# Editing an antibody against a tRNA methyltransferase

The target was a tRNA methyltransferase from Vulcanibacillus modesticaldus, possibly a single domain of it: MNSKLNPITRKFVNQRINTITPAELINLANQYHIPLSIEEAVNIIRILRKEKINIANKHQIMRLIKKIEKVVPPKTFKKIINLLKQF

The starting antibody Fv, with heavy chain (HC) and light chain (LC) each numbered sequentially, was: VH: EVQLLESGGGLVQPGGSLRLSCAASGFTFSDTEMAWVRQAPGKGLEWVSRININGSYTHYADSVKGRFTISRDNSKNTLYLQMNSLRAEDTAVYYCAGEELDDGDDYLNLGTGAFDHWGQGTLVTVSS VL: DIQMTQSPSSLSASVGDRVTITCRASQSISTLLAWYQQKPGKAPKLLIYKASTLQTGVPSRFSGSGSGTEFSLTISGLQPDDFATYYCQQTLNEPYTFGQGTKVEIK

Structure prediction before any mutation:
Amino acid sequence: MNSKLNPITRKFVNQRINTITPAELINLANQYHIPLSIEEAVNIIRILRKEKINIANKHQIMRLIKKIEKVVPPKTFKKIINLLKQF
Amino acid sequence: EVQLLESGGGLVQPGGSLRLSCAASGFTFSDTEMAWVRQAPGKGLEWVSRININGSYTHYADSVKGRFTISRDNSKNTLYLQMNSLRAEDTAVYYCAGEELDDGDDYLNLGTGAFDHWGQGTLVTVSS
Amino acid sequence: DIQMTQSPSSLSASVGDRVTITCRASQSISTLLAWYQQKPGKAPKLLIYKASTLQTGVPSRFSGSGSGTEFSLTISGLQPDDFATYYCQQTLNEPYTFGQGTKVEIK
Repeated sequence: MNSKLNPITRKFVNQRINTITPAELINLANQYHIPLSIEEAVNIIRILRKEKINIANKHQIMRLIKKIEKVVPPKTFKKIINLLKQF
Repeated sequence: EVQLLESGGGLVQPGGSLRLSCAASGFTFSDTEMAWVRQAPGKGLEWVSRININGSYTHYADSVKGRFTISRDNSKNTLYLQMNSLRAEDTAVYYCAGEELDDGDDYLNLGTGAFDHWGQGTLVTVSS
Repeated sequence: DIQMTQSPSSLSASVGDRVTITCRASQSISTLLAWYQQKPGKAPKLLIYKASTLQTGVPSRFSGSGSGTEFSLTISGLQPDDFATYYCQQTLNEPYTFGQGTKVEIK
């Protein structure tokens, strides 16, 4: 997913990131070959649920990424970052 | 000393409204995710609603969704539950609860989903 | 919603006994399970979170174990203060549902 987020797609992505469950995150991550444990997925979701997320807010996203780094293994985090660079 | 003190309970007719308040002290309220848990007389515990530290995220049990609104005022260290369209099955003691933070942490203040702070409860009776 | 089922519903025991209460989840919850004690007319008290982590101030005779769908609370050397109702709670997904409770009574 490279660069075309129209307003409707952005609204959908924002809704998903603000409502996604740990199980849904595990399934999504598996689709991208990033296996997450249940505990890792729960910790990520708990970080995401501390605030309402707008994917257009780059400062917010960078801050969230730094928090996620603390709850996943470094190898997993590297895979997450490499994936996020493609978007 | 951690204290949570609920108020606003009472007798109300079906279809009526009540607003519960929970005054907090002895801990950093603004860093604590809060919940309401209820217990019908002689019955078990039922999770009702949860709110994150700044109120941007809320979640409700299906039995109360659309009728109850959780909110907080961090400047007053107070949690609220607005209860509308009350039904007989809403009769319960309502507890204010605060989430335990994860001790194995990296200073992220993540909640555990478990409640280590509880108020004394306030009784809501919905009866004609 | 994740359903939590406790067993037994009640039990009778003597001071000094070892008692075990079980809790079964309708789906895997990893170790995301809490235990509470409640005495009549009082608010619940957190005993254990993350299946086996003892809350500060809780006596070491309480212990928790399990992962996935089956969990246990064990009280080793039951004391008079331990006669109460015990609840498990899953903490994976909202609603953070509770078990129906297990009443521990004096024999």

All structures and outcomes here were computed, and none was measured in an experiment.

Trial 1. HC D106Y was predicted to be harmful. In the parent, this CDR-H3 aspartate only grazed target Lys70, and with tyrosine the complex could not be modelled reliably. Even a loosely placed negative charge may have been useful beside a lysine. The starting design remained the parent.

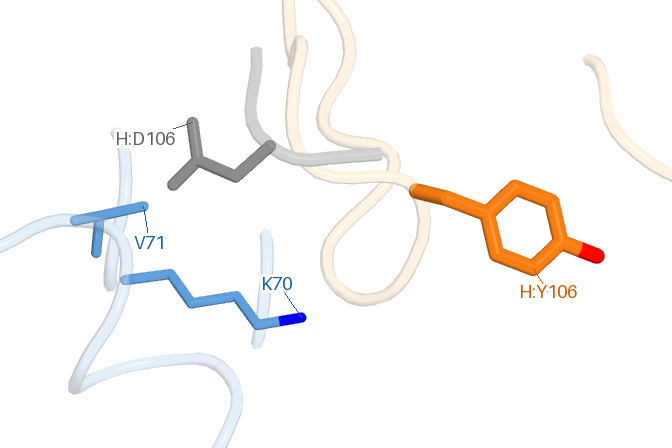
HC D106Y near target Lys70 and Val71, overlaid on the parent's pose, with the old side chain gray, the new one orange and target residues blue. The close-ups each come from a single predicted structure, whose polar contacts are dashed; only those that persist from model to model count as bonds in the text.

Trial 2. With HC L108E/LC T91I, computed binding went down sharply. HC Leu108 in CDR-H3 had rested against target Lys67 and Lys70, while the backbone of LC Thr91 in CDR-L3 had hydrogen-bonded to target Arg46. The variant had no dependable pose. Glutamate might seem a natural partner for lysines, but their long hydrocarbon stems also suit leucine. Since the edits came together, neither could be blamed individually, and both were dropped.

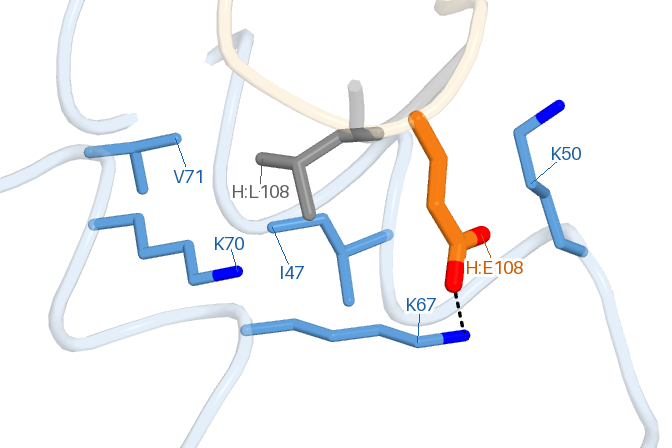
HC L108E with target Ile47, Lys50, Lys67, Lys70 and Val71.

Trial 3. HC N54Y scored below the parent. The asparagine, in CDR-H2, had made only glancing contact with target Lys50, and the tyrosine variant's placement was uncertain. A bulky ring may have fitted this turn poorly, though so faint a contact explained little. Asparagine stayed.

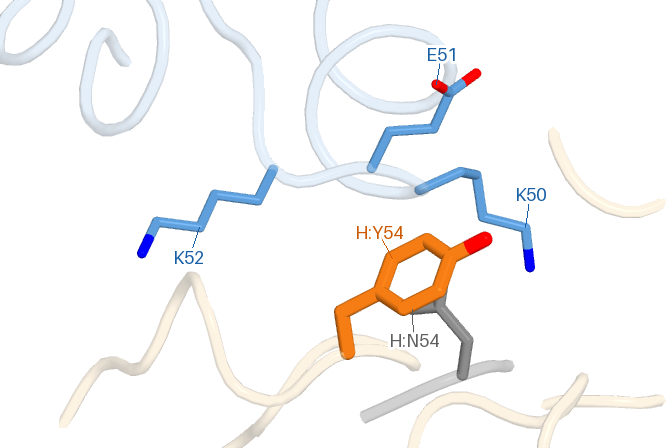
HC N54Y beside target Lys50, Glu51 and Lys52.

Trial 4. For HC Y107D, the predicted effect was positive. The CDR-H3 tyrosine had no stable contact with the target, whereas aspartate formed a salt bridge with target Lys70. HC Asp105 also paired with that lysine, and farther away LC Ser30 and Thr31 gained hydrogen bonds to target Glu39. Replacing an idle ring with a complementary charge probably helped anchor the loop to this basic stretch of helix. This variant became the parent.

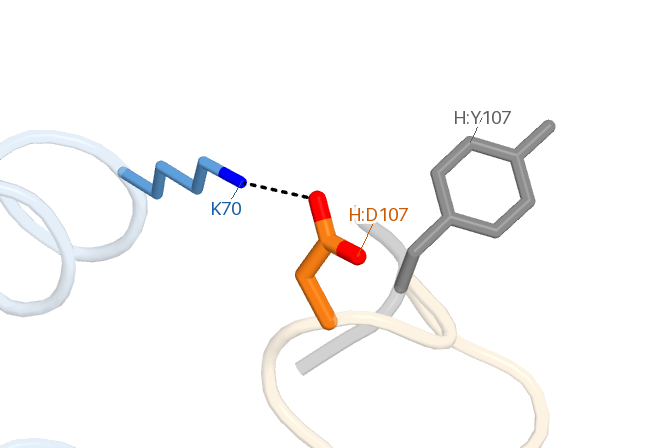
HC Y107D and target Lys70.

Trial 5. HC G111I was expected to hurt badly. The backbone of this CDR-H3 glycine had hydrogen-bonded to target Arg46, and no trustworthy pose emerged with isoleucine. Glycine takes up little room and allows backbone angles that a branched residue resists, so isoleucine may have crowded the site or distorted the loop. The edit was discarded.

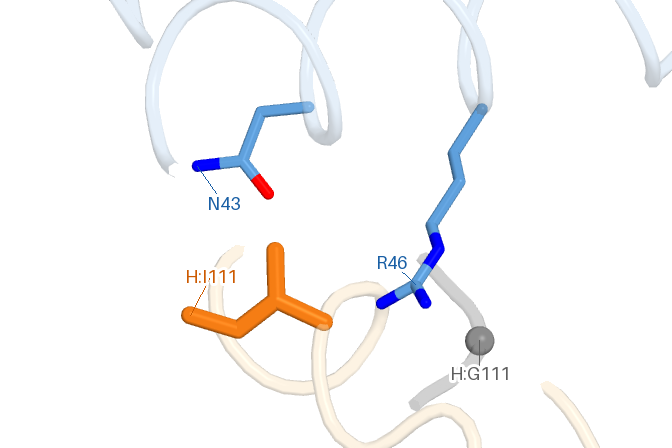
HC G111I superimposed on the parent's pose, with target Asn43 and Arg46.

Trial 6. Computed binding fell with LC T31L. The CDR-L1 threonine had made a hydrogen bond to target Glu39, but leucine merely brushed that residue. A hydroxyl can donate a hydrogen bond to a carboxylate and a hydrocarbon side chain cannot, which probably accounted for the loss. Threonine was retained.

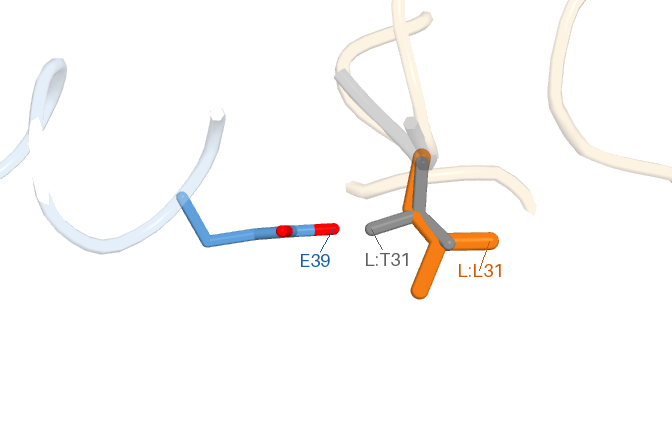
LC T31L next to target Glu39.

Trial 7. LC L92F was predicted to be helpful. Leucine at this CDR-L3 position had lain against target Ile38 and Val42. Phenylalanine kept those contacts and also reached target Pro22, Ala23 and Ile26, while neighboring LC Asn93 gained a hydrogen bond to the backbone of target Ala23. The broad ring seemed to cover a nonpolar patch that leucine had only partly occupied. The edit was carried forward with HC Y107D.

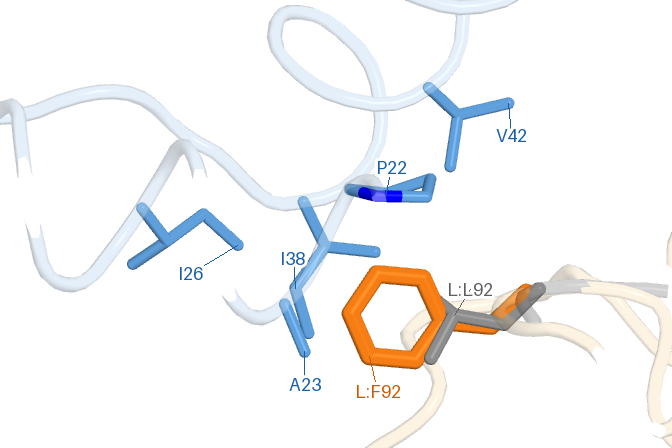
LC L92F among target Pro22, Ala23, Ile26, Ile38 and Val42.

Trial 8. HC L108A/LC F92L scored far below the parent. HC Leu108 had been in contact with target Lys67 and Lys70, and LC Phe92 with the nonpolar patch around target Ile26 and Val42. With both side chains reduced in size, the antibody could not be placed with confidence. Lost packing was a plausible cause, but this trial could not divide the damage between the sites. Neither edit was kept.

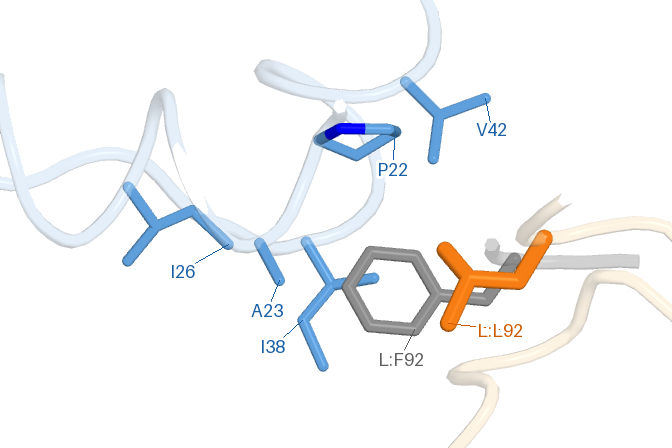
LC F92L with target Pro22, Ala23, Ile26, Ile38 and Val42.

Trial 9. The predicted effect of HC L110W was strongly negative. This CDR-H3 leucine had nestled against Asn43, Arg46 and Ile47 on a target helix, and the tryptophan variant gave no reliable complex. The large, rigid indole probably did not fit there. Any displacement could also have disturbed HC Asn109, Gly111 and Thr112, whose backbones hydrogen-bonded to the target. The parent was unchanged.

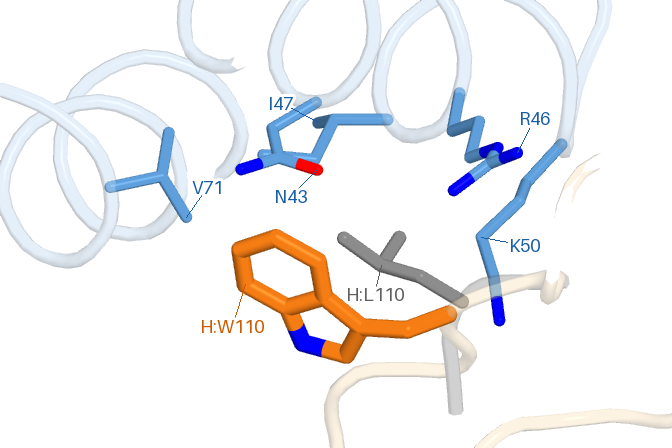
HC L110W with target Asn43, Arg46, Ile47, Lys50 and Val71.

Trial 10. Computed binding went up with HC H59Y/D102K. Neither HC His59 in CDR-H2 nor HC Asp102 in CDR-H3 had held a steady contact with the target. The new tyrosine just reached target Thr21, and the new lysine sat near target Lys50, where like charges would ordinarily repel. These contacts did not explain the gain, and neither edit could be credited alone. Both passed into the new parent.

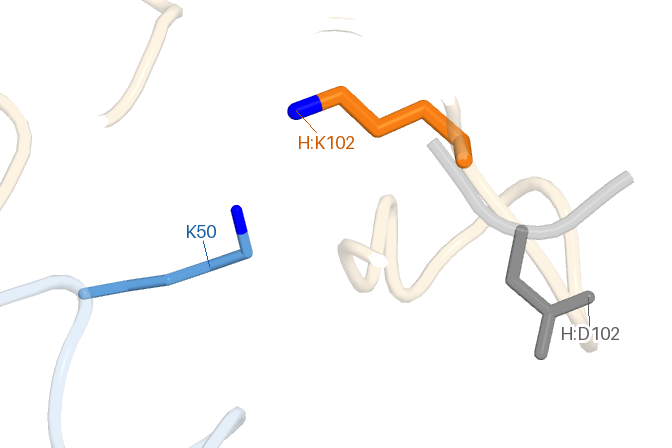
HC D102K near target Lys50.

Trial 11. HC Y57L was expected to hurt. The CDR-H2 tyrosine had leaned on target Arg49, and leucine touched that residue along with target Asn18, Glu51 and Lys52. HC Ser56 traded its packing against target Lys52 for a hydrogen bond to that residue's backbone, HC Tyr59 met target Arg49, and LC Asn93 settled against target Thr21. However, LC Phe92 lost contact with target Ala23 and Ile26. The antibody may have shifted, gaining contact with polar residues at the expense of the nonpolar patch. Tyrosine was kept.

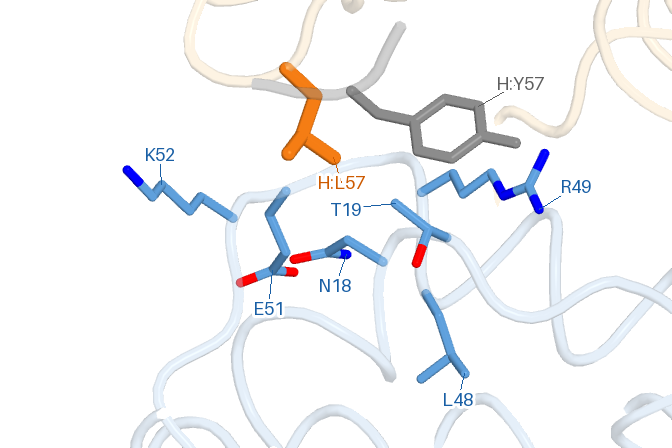
HC Y57L with target Asn18, Thr19, Leu48, Arg49, Glu51 and Lys52.

Trial 12. LC F92L on its own was predicted to be very harmful. Leucine held on to target Ile38 and Val42 but no longer reached Pro22, Ala23 or Ile26. HC Leu110 also lost target Ile47, and the hydrogen bonds from LC Ser30 to target Glu39 and from LC Asn93 to target Thr21 disappeared. HC Tyr57 gained a hydrogen bond to target Asn18 and contact with target Lys52, evidently without making up the difference. The ring therefore seemed to steady the wider interface, and its removal might have been enough to explain trial 8. Phenylalanine remained.

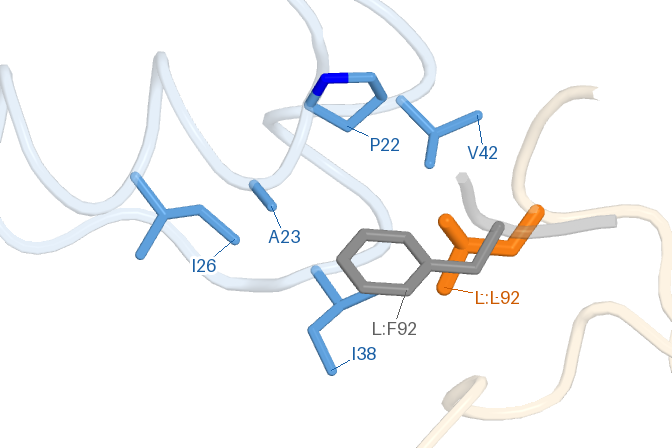
LC F92L against target Pro22, Ala23, Ile26, Ile38 and Val42.

Trial 13. HC L108W scored well below the parent, a large drop. Leucine's fit against target Lys67 and Lys70 gave way to a complex with no settled pose, perhaps because tryptophan was too bulky. Glutamate and alanine had also appeared in much poorer designs, although always alongside another edit. A medium-sized nonpolar side chain was the simplest inference for this site, and leucine stayed.

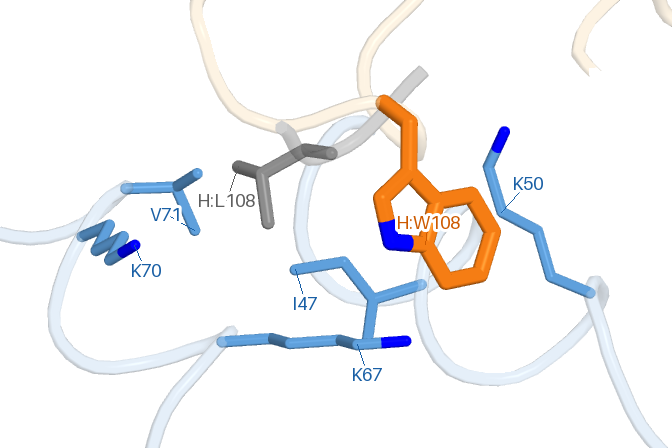
HC L108W with target Ile47, Lys50, Lys67, Lys70 and Val71.

Trial 14. HC L110W, now made on the parent carrying HC H59Y/D102K, sent computed binding steeply down. As in trial 9, leucine had fitted against target Asn43, Arg46 and Ile47, and tryptophan left the pose unresolved. The same result in a second background supported the idea that space here was limited. The edit was again rejected.

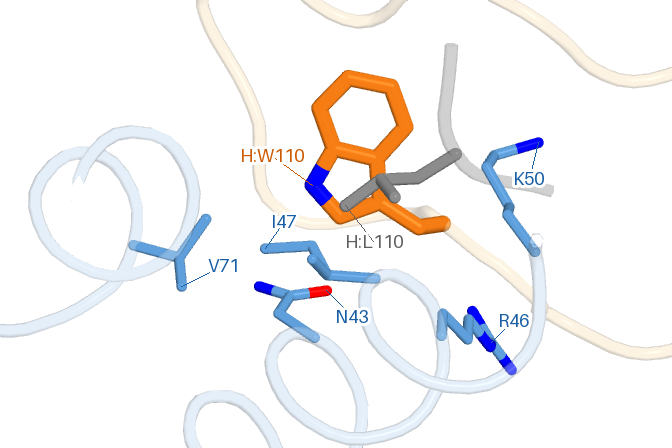
HC L110W laid over the parent's pose, with target Asn43, Arg46, Ile47, Lys50 and Val71.

Trial 15. The predicted effect of HC N109Y was negative. Asparagine and tyrosine both hydrogen-bonded to target Lys50 through the CDR-H3 backbone, so that contact survived the change of side chain. Next door, however, HC Leu110 lost its contact with target Ile47. The larger residue may have nudged the loop out of its close fit, and the edit was not adopted.

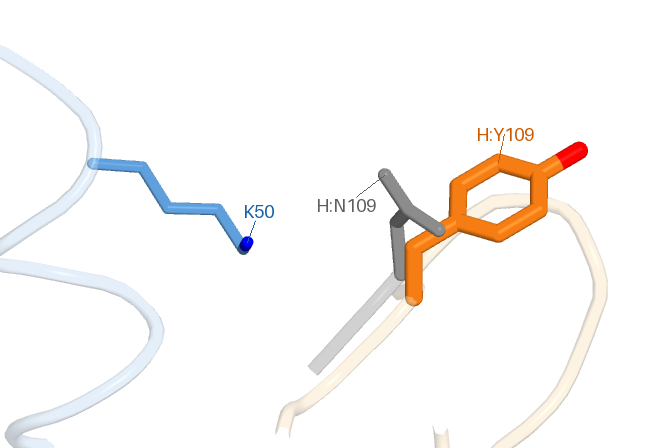
HC N109Y and target Lys50.

The best design overall came from trial 10 and carried HC H59Y/D102K/Y107D and LC L92F. It had a confidently modelled interface and was predicted to bind far better than the starting antibody.

Its sequence was: VH: EVQLLESGGGLVQPGGSLRLSCAASGFTFSDTEMAWVRQAPGKGLEWVSRININGSYTYYADSVKGRFTISRDNSKNTLYLQMNSLRAEDTAVYYCAGEELKDGDDDLNLGTGAFDHWGQGTLVTVSS VL: DIQMTQSPSSLSASVGDRVTITCRASQSISTLLAWYQQKPGKAPKLLIYKASTLQTGVPSRFSGSGSGTEFSLTISGLQPDDFATYYCQQTFNEPYTFGQGTKVEIK

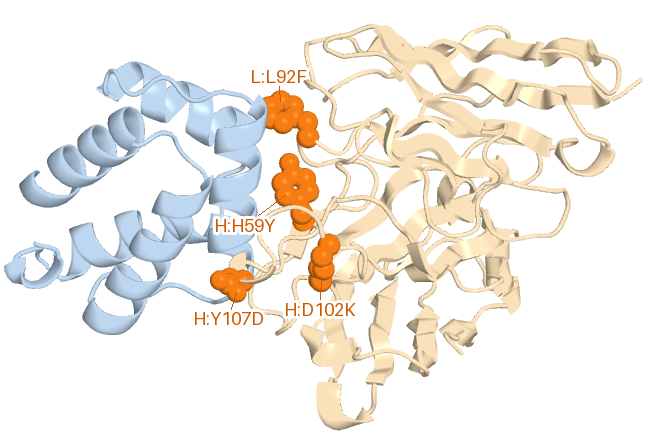
The whole final complex, with the target pale blue, the antibody pale orange and the side chains that differ from the start shown as orange spheres.

What the predictions favored, first, was a CDR-H3 fitted closely to the target's helices. That meant leucine at HC 108 against target Lys67 and Lys70, leucine at HC 110 against target Asn43, Arg46 and Ile47, and glycine at HC 111. The backbones of HC Gly111, HC Thr112 and LC Thr91 held target Arg46, while that of HC Asn109 held target Lys50. Aspartate at HC 107 supplied a complementary charge for target Lys70.

Around this core, the predictions favored an aromatic ring at LC 92 to span target Pro22, Ala23, Ile26, Ile38 and Val42, and small hydroxyl-bearing residues at LC 30 and 31 for target Glu39. In CDR-H2, tyrosine at HC 57 was preferred against target Arg49, whose backbone bonded to HC Asn52. HC Tyr59 and Lys102 were supported only as a pair, for reasons that stayed unclear.

The edits to avoid, by the same predictions, were added bulk at HC 108 through 111, tyrosine at HC 54 or 106, and leucine at HC 57, LC 31 or LC 92. A larger side chain paid off where it covered more of the nonpolar patch, but the closely fitted CDR-H3 did better with the shapes it already had.